Reviewing a nanobody against GrlR

The nanobody covers a face of β-sheet and adjoining loops on GrlR, a negative regulator of type III secretion from Alphaproteobacteria. Glycines leave part of this face shallow, with aliphatic side chains beside them and charged and polar groups around them. All structures and binding outcomes described here are computed rather than measured.

Target sequence: MKNGLYSVSLKGFDSEDWPPGGVVVLLDGVMLGGGPYTYYTGSCSFKDGIFKGELVLNQHNFPPPSHVFFNAKNVGIGVSGTYEDNQAELTGIALVGKRSLTLQVTLLRLAELNLIERKGYGYAA

Starting nanobody: EVQLVESGGGLVQAGESLRLSCAASGSLSGFIYVGWYRQPPGKQREGVAAIFGSGYTQYAESVKGRFAISKANAKNTVYLQMNSLRPEDTAVYYCKVLYGGKMYWGQGTQVTVSS

Backbone model:
């Protein structure tokens, strides 16, 4: 899967009322992203047509109480599915308290990454 | 394609311990998520504990400090150590994995905690 900035579209299997997703940067197996209320950091790998990703999600803004990640602190999210060069279709799962959240995630590539070379931080391999 | 078999359930007294096992037919390192869930009598299935590919763990508030999830990749097994058991922990316990974009469930193992 190509490095890039991706849109994140969310749809729930258990609920029809999901918030807008956000964006995520994919860079050499690193995932960094967020939306209006939350941010997430983690990693991904691509092997044998399978996308695997693991994220930790936190709040950076105050969402309405109806938000599925309201008051989220260090919420782990596992994602897995299929990928192509510029898109992925993923199933996601999180455990928030005793509540199991299952979600459908679509990643679509919006842009290439224009990285400034810096000492001590890698650029695309 | 993925088969999961839970074991280690049984009848115990309040305050005792049990260890549940979830044996997987595939490589455990291939699973980004393994979760333990439970269904108490007459109630909906609820989440108990989860372990991610990295070893990151999460717990339901009601079991935090009493239960510990772990994995042994070499044995393709995920464990749930359940200490200080209470009658409200009585349930059928299931493991669930995310693999290849699909969710897989085990058959379940009964845990009964008497007062």
């Amino acid at each position: 899967m190509k490095n890039g900035l991706y849109s994140v579209s969310l749809k729930g299997f258990d609920s029809e009322d999901w918030p807008p997703g956000g964006v995520v940067v994919l860079l050499d197996g690193v995932m960094l992203g967020g939306g209006p209320y939350t941010y997430y950091t983690g990693s991904c790998s691509f092997k044998d047509g399978i996308f695997k990703g693991e994220l930790v999600l936190n709040q950076h803004n105050f969402p309405p109480p109806s938000h599925v990640f309201f008051n989220a602190k260090n919420v782990g999210i596992g994602v897995s599915g299929t990928y192509e060069d510029n898109q992925a279709e993923l199933t996601g799962i999180a455990l928030v308290g005793k509540r199991s959240l299952t979600l459908q995630v679509t990643l679509l590539r919006l842009a290439e990454l224009n990285l400034i070379e810096r000492k001590g931080y890698g650029y695309a391999a | 394609e993925v088969q999961l078999v839970e074991s280690g359930g049984g009848l115990v007294q309040a305050g005792e311990s049990l260890r549940l096992s979830c044996a997987a037919s595939g490589s455990l390192s291939g699973f980004i998520y393994v979760g333990w869930y439970r269904q108490p009598p007459g109630k909906q299935r609820e989440g108990v504990a989860a372990i991610f590919g990295s070893g990151y763990t999460q717990y339901a508030e009601s079991v935090k400090g009493r239960f510990a999830i772990s994995k042994a990749n070499a044995k393709n097994t995920v464990y749930l150590q359940m200490n200080s058991l209470r009658p409200e922990d009585t349930a059928v316990y299931y493991c669930k994995v995310l693999y290849g974009g699909k969710m897989y469930w085990g058959q379940g193992t009964q845990v009964t905690v008497s007062s």

Numbering runs sequentially along each chain and follows no antibody scheme. All three binding loops, CDR1 to CDR3, meet the target, as does the nanobody framework. Each variant is built on the best design so far and compared with it.

The first variant makes two CDR2 swaps, F52K and S54F. Phe52 lies against target Glu54, Gly76, Ile77 and Gly78, while Ser54 hydrogen-bonds to that glutamate. The predicted verdict is strongly destabilizing for binding. No reliable bound arrangement emerges. Burying a charge and losing a hydroxyl partner for the glutamate could both contribute.

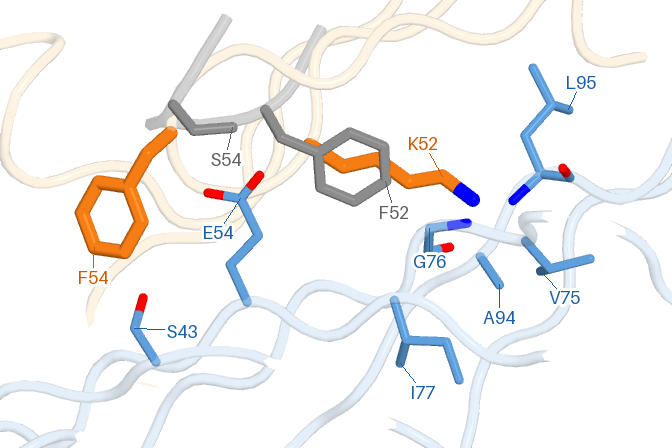
F52K and S54F overlaid on the earlier pose near target Glu54, Gly76 and Ile77, with old side chains gray, new ones orange and target residues blue. In every panel, a dashed line is a polar contact in that particular model; only those that persist from model to model count as bonds in the text.

Next come Y33I in CDR1 and G101N in CDR3. Tyr33 rests on target Ile93, and the Gly101 backbone hydrogen-bonds to target Ser80 and Thr91. The pair is expected to weaken binding greatly. The nanobody cannot be placed with confidence, so the effects of losing the ring and replacing the glycine remain entangled.

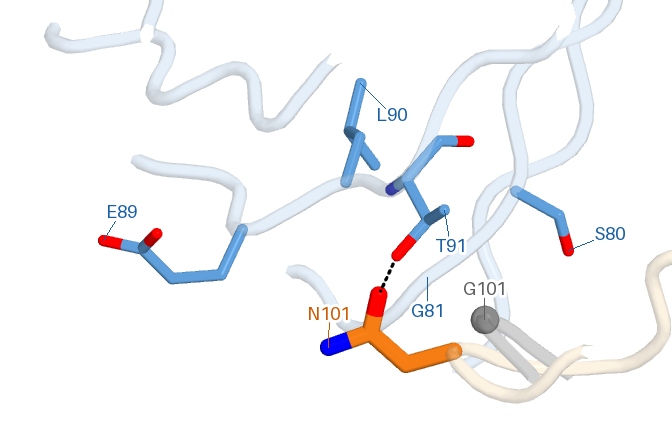
G101N beside target Ser80, Gly81 and Thr91.

I32V and Y33S alter neighbours in CDR1, where Ile32 touches target Gly53, Glu54 and Gly78, and Tyr33 touches target Ile93. For modelled binding, the result is a large loss relative to the starting design. The complex becomes uncertain. Both swaps shrink a side chain, which may leave the sheet poorly covered.

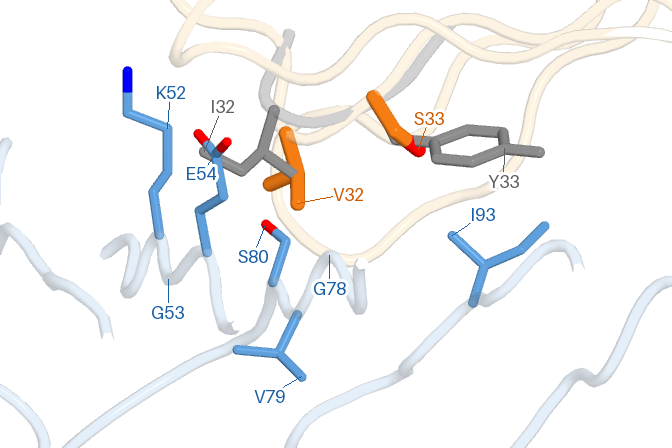
I32V and Y33S overlaid on the earlier pose near target Gly53, Gly78 and Ile93.

Another variant combines A50V, Y56H and G100H. In CDR2, Ala50 touches target Leu95, while Tyr56 meets target Val56 and Gly76 and hydrogen-bonds to the Asn74 backbone. In CDR3, the Gly100 backbone bonds to target Ser80. The computed verdict is roughly neutral, and the starting design stays. Val50 keeps its contact, His56 has no steady partner, and His100 retains its bond while reaching target Ile50. A gain and a loss may be cancelling.

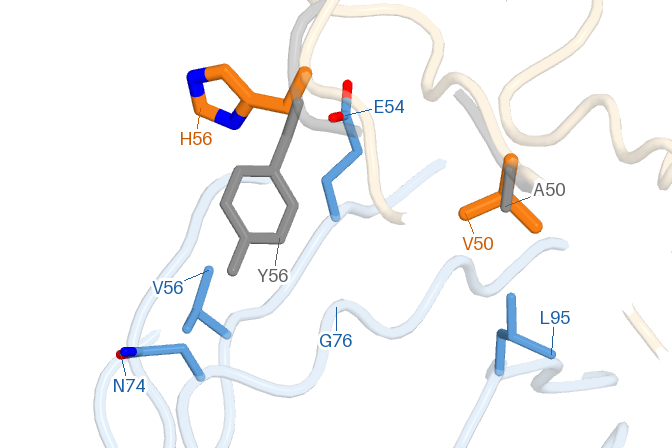
Y56H and A50V with target Val56, Asn74, Gly76 and Leu95.

I32L and Y33H return to the CDR1 pair covering target Gly53, Glu54, Gly78 and Ile93. These swaps are expected to weaken binding sharply. The model finds no dependable placement. Histidine keeps a ring but may be too small and polar for this patch, although the different branching of leucine could also matter.

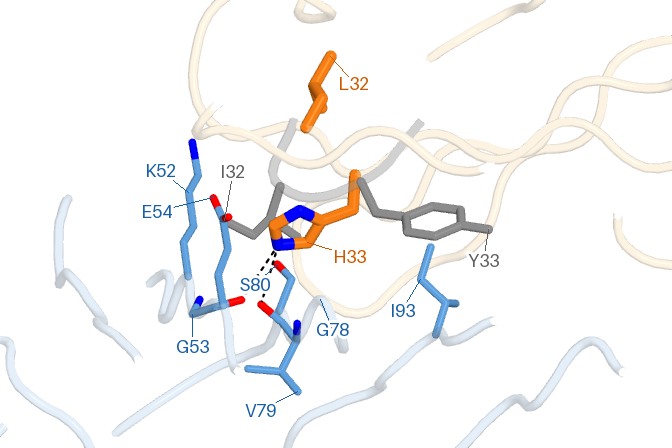
Y33H and I32L near target Gly53, Glu54, Gly78 and Ile93.

Y33H is then combined with Y59I and G101F. Tyr33 sits on target Ile93, Tyr59 in CDR2 only grazes target Gly97, and Gly101 bonds to target Ser80 and Thr91. Predicted binding falls far below that of the starting design, with no trustworthy pose. Replacing Tyr33 is a recurring feature of the losses, though it is never the only swap.

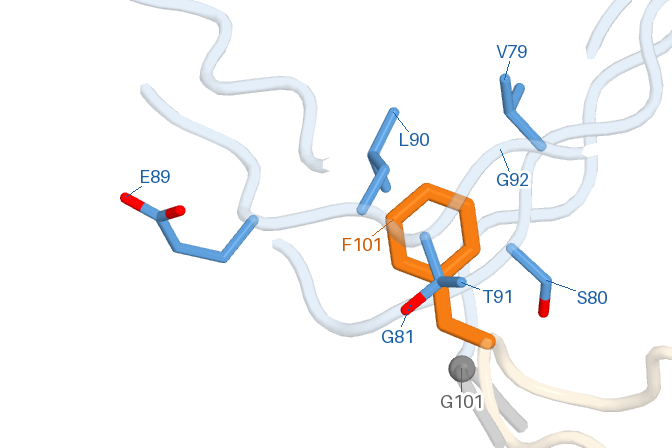
G101F overlaid on the earlier pose near target Ser80, Gly81 and Thr91.

I32M and Y56R replace the isoleucine over target Gly53, Glu54 and Gly78 and the tyrosine at target Val56, Asn74 and Gly76. The predicted verdict is stabilizing for binding, and both swaps are carried forward. Met32 spans target Lys52, Gly53, Gly78 and Val79. Arg56 keeps only the contact with target Val56, and the backbone of binder Gly53 gains a hydrogen bond to target Glu54. Flexible, unbranched methionine plausibly follows this shallow surface better, but neither swap is tested alone.

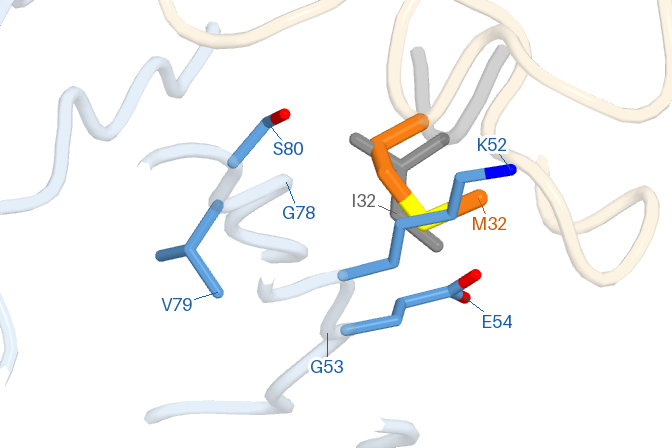
I32M with target Lys52, Gly53, Gly78 and Val79.

On that design, Y33R and R56H change the residues resting on target Ile93 and Val56, respectively. Together they are expected to weaken binding severely. No convincing complex forms in the model. Since His56 appears in an earlier neutral variant, suspicion falls mainly on the charged arginine beside a hydrophobic isoleucine.

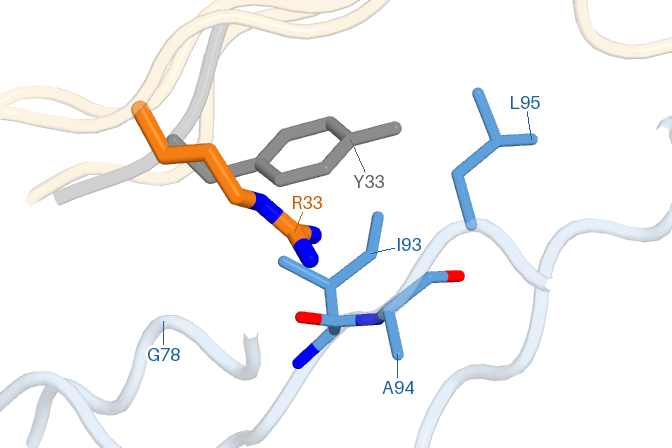
Y33R overlaid on the earlier pose near target Gly78, Ile93 and Leu95.

The next variant carries G30D, Y33F and G100Q. Gly30 in CDR1 brushes target Lys52, Tyr33 lies on target Ile93, and Gly100 bonds to target Ser80. Computed binding shows a gain over the best design so far, and all three swaps are kept. Asp30 forms a salt bridge with the lysine, Phe33 holds the isoleucine contact, and Gln100 adds packing against target Ile50 while keeping its backbone bond. The tyrosine hydroxyl appears dispensable. Charge pairing and extra packing may both help, though their shares are unknown.

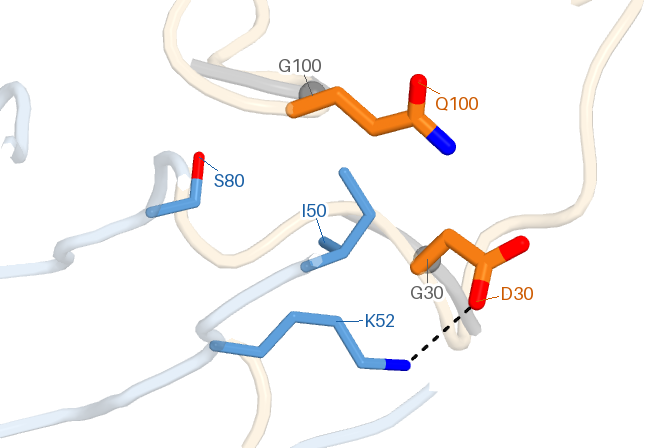
G100Q and G30D with target Ile50, Lys52 and Ser80.

D30S, F52H and L98P involve all three loops. Asp30 pairs with target Lys52, Phe52 covers target Glu54 and Gly76 through Gly78, and Leu98 nestles among target Val79, Ser80, Thr91 and Ile93. The modelled verdict is heavily destabilizing. The binding geometry is unresolved, but possible causes include a lost salt bridge, a more polar ring and a proline that distorts CDR3.

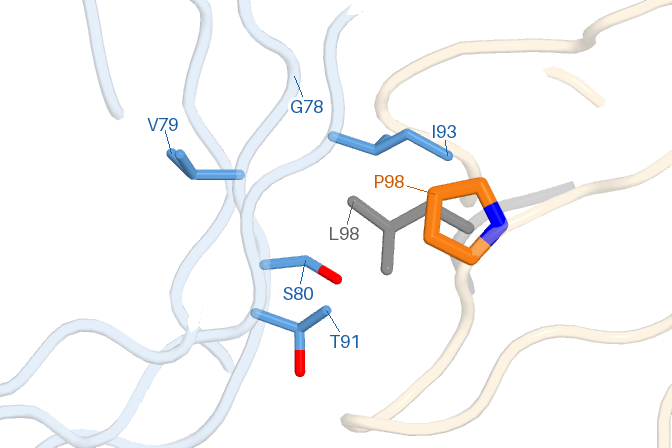
L98P overlaid on the earlier pose near target Val79, Ser80, Thr91 and Ile93.

Q58E and M103F follow. Gln58 in CDR2 hydrogen-bonds to the backbone of target Asn74 and touches Val75, while Met103 in CDR3 meets target Ile93. The pair is expected to leave binding about as it is and is not kept. Glu58 makes only glancing contacts, whereas Phe103 reaches target Phe13, Thr91, Ile93 and Thr102. Broader packing may offset the lost bond.

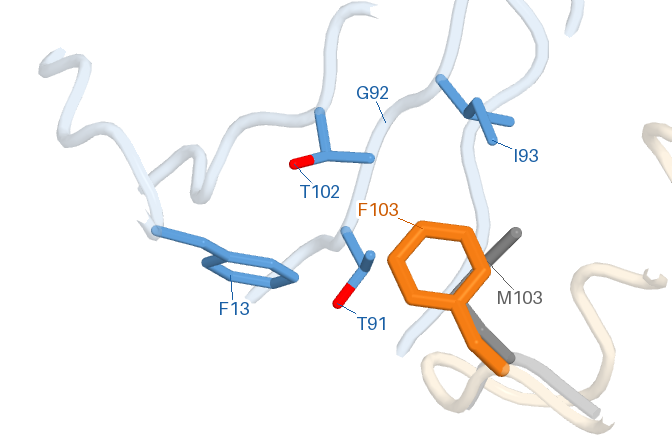
M103F with target Phe13, Thr91, Ile93 and Thr102.

G53Y and Q58N both fall in CDR2, where binder Gly53 bonds to target Glu54 and Gln58 engages target Asn74 and Val75. Predicted binding is about level with the best design so far, which stays. Tyr53 preserves the bond, as a backbone interaction allows, and the shorter Asn58 only skims the target. The glutamine's contacts therefore seem to contribute little.

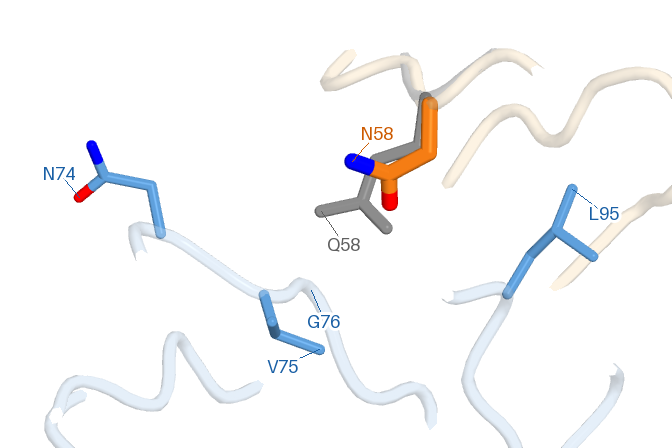
Q58N near target Asn74, Val75, Gly76 and Leu95.

Q58E and M103F reappear with V34I. Val34 in CDR1 has no steady target contact, Gln58 meets target Asn74 and Val75, and Met103 meets target Ile93. The computed verdict is essentially neutral, and nothing is carried forward. Ile34 gains no partner, Glu58 leans on target Leu95, and Phe103 covers target Thr91, Ile93 and Thr102. Again, wider contact brings no clear net benefit.

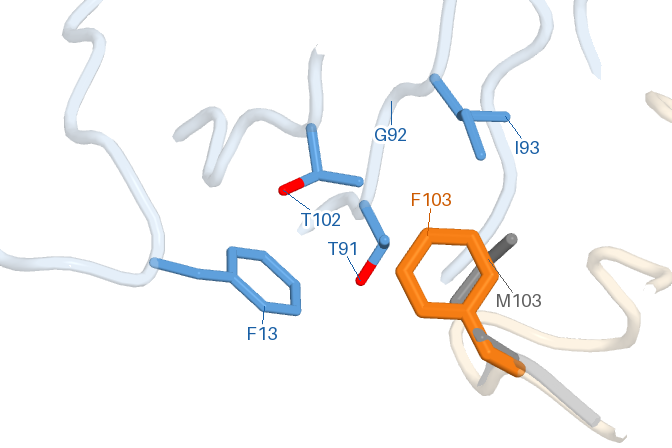
M103F beside target Thr91, Ile93 and Thr102.

K96R and G101K alter CDR3, where Lys96 lies against target Ile93 and Gly101 bonds to target Ser80 and Thr91. They are expected to leave binding largely unchanged and are not retained. Arg96 keeps the packing, probably through its long aliphatic stem. Lys101 loses the serine bond, keeps the threonine bond and touches target Gly81, whose backbone now bonds to that of binder Gln100. Position 101 can evidently accept a side chain.

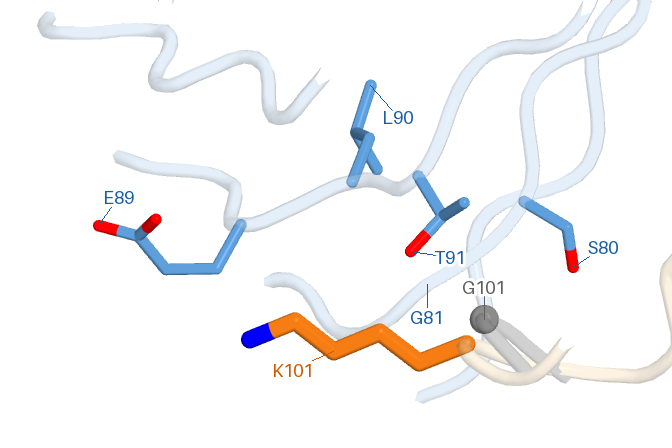
G101K with target Ser80, Gly81, Glu89 and Thr91.

F52L, L98R and G101D come together next. Phe52 covers target Glu54 and Gly76 through Gly78, Leu98 contacts target Val79, Ser80, Thr91 and Ile93, and Gly101 bonds to the same serine and threonine. Modelled binding shows a large loss against the best design so far. There is no credible pose to inspect, but putting a charge into the leucine's largely hydrophobic seat is a plausible cause.

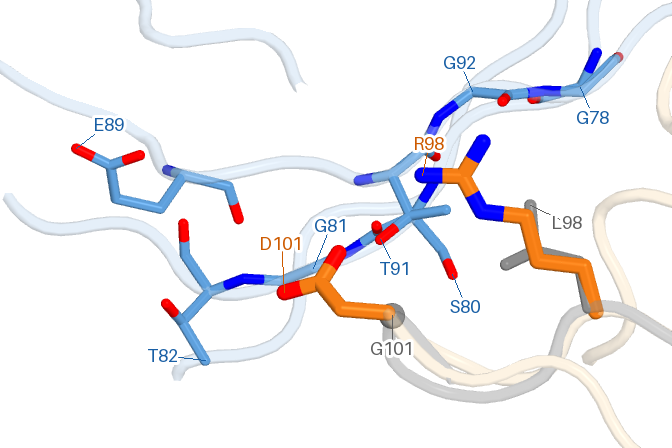
L98R and G101D overlaid on the earlier pose near target Ser80, Glu89, Thr91 and Ile93.

F52L is also tried with R56K and Y59F. Phe52 lies over target Glu54 and Gly76 through Gly78, Arg56 touches target Val56, and Tyr59 grazes target Gly97. The predicted verdict is near neutral, so the design stays unchanged. Leu52 retains only target Glu54 and Gly76. Lys56 adds packing on target Asn74 and Gly76 and hydrogen bonds to the asparagine, while binder Phe33 reaches target Ala94. Leucine is tolerated here, perhaps with compensation, which points toward L98R or G101D in the preceding loss.

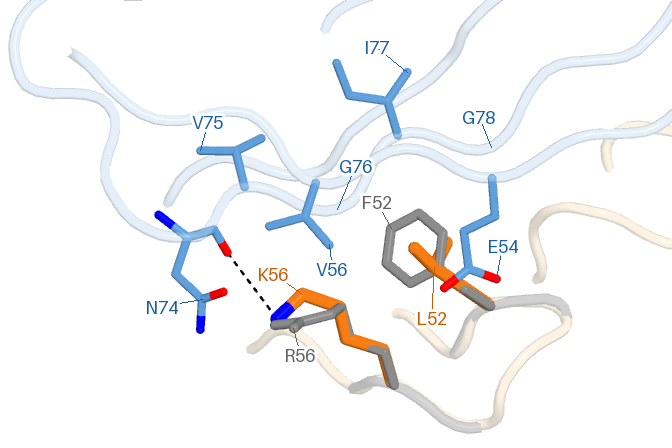
F52L and R56K with target Glu54, Val56, Asn74 and Gly76.

F33Q, K96N and G101T replace two residues resting on target Ile93 and the glycine bonded to target Ser80 and Thr91. The set is expected to weaken binding greatly. Gln33 still touches the isoleucine and bonds to the backbone of target Gly78, but Asn96 scarcely reaches the isoleucine. Thr101 trades its bonds for contact with target Gly81. Elsewhere, binder Asp30 loses its salt bridge and Met32 slips off target Gly78 and Val79. New hydrogen bonds, including ones from binder Gln58 and Gln100, apparently cannot repay these losses.

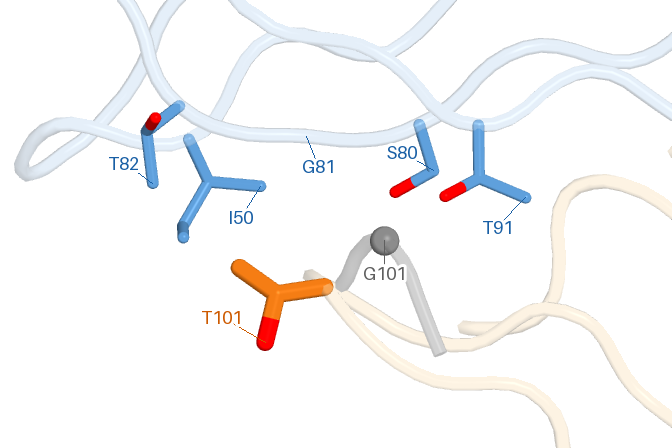
G101T near target Ser80, Gly81 and Thr91.

The best design overall carries G30D, I32M, Y33F, Y56R and G100Q. It is predicted to bind better than the start, with a confidently modelled interface.

Final nanobody: EVQLVESGGGLVQAGESLRLSCAASGSLSDFMFVGWYRQPPGKQREGVAAIFGSGRTQYAESVKGRFAISKANAKNTVYLQMNSLRPEDTAVYYCKVLYQGKMYWGQGTQVTVSS

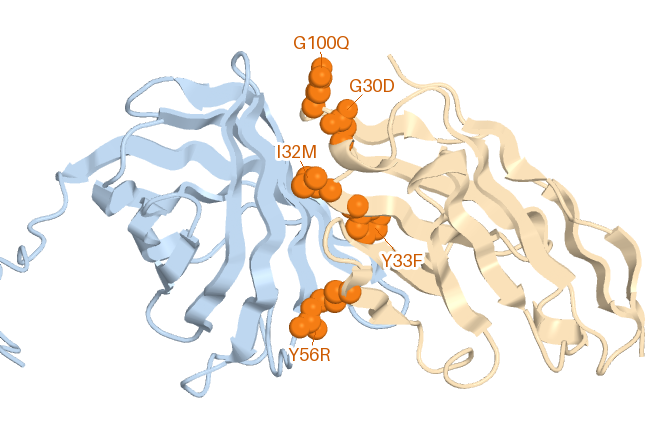
The final complex, with the target pale blue, the binder pale orange and side chains that differ from the start as orange spheres.

The predictions favor hydrophobic cover around target Ile93, supplied by binder Phe33, Leu98, Met103 and the stem of Lys96. Position 33 does best with phenylalanine or tyrosine. Every other residue tried there, and both replacements of Leu98, accompany large losses, always alongside other swaps. Over the target's glycines, the models favor methionine at binder position 32 and a hydrophobic residue at 52, either phenylalanine or, in one combination, leucine.

At the rim, the favored design has Asp30 facing target Lys52, Gln100 reaching target Ile50, and a long basic side chain at binder position 56. It keeps hydrogen bonds from CDR2 to target Glu54 and from CDR3 to target Ser80 and Thr91, along with framework contacts to target Lys98 and Ser100 that no swap tests. Binder positions 50, 53, 58 and 103 tolerate some change, while at 101 only lysine replaces glycine without an accompanying loss. Above all, the predictions argue against small, polar or charged residues at 33, polar or charged ones at 52, and proline or arginine at 98.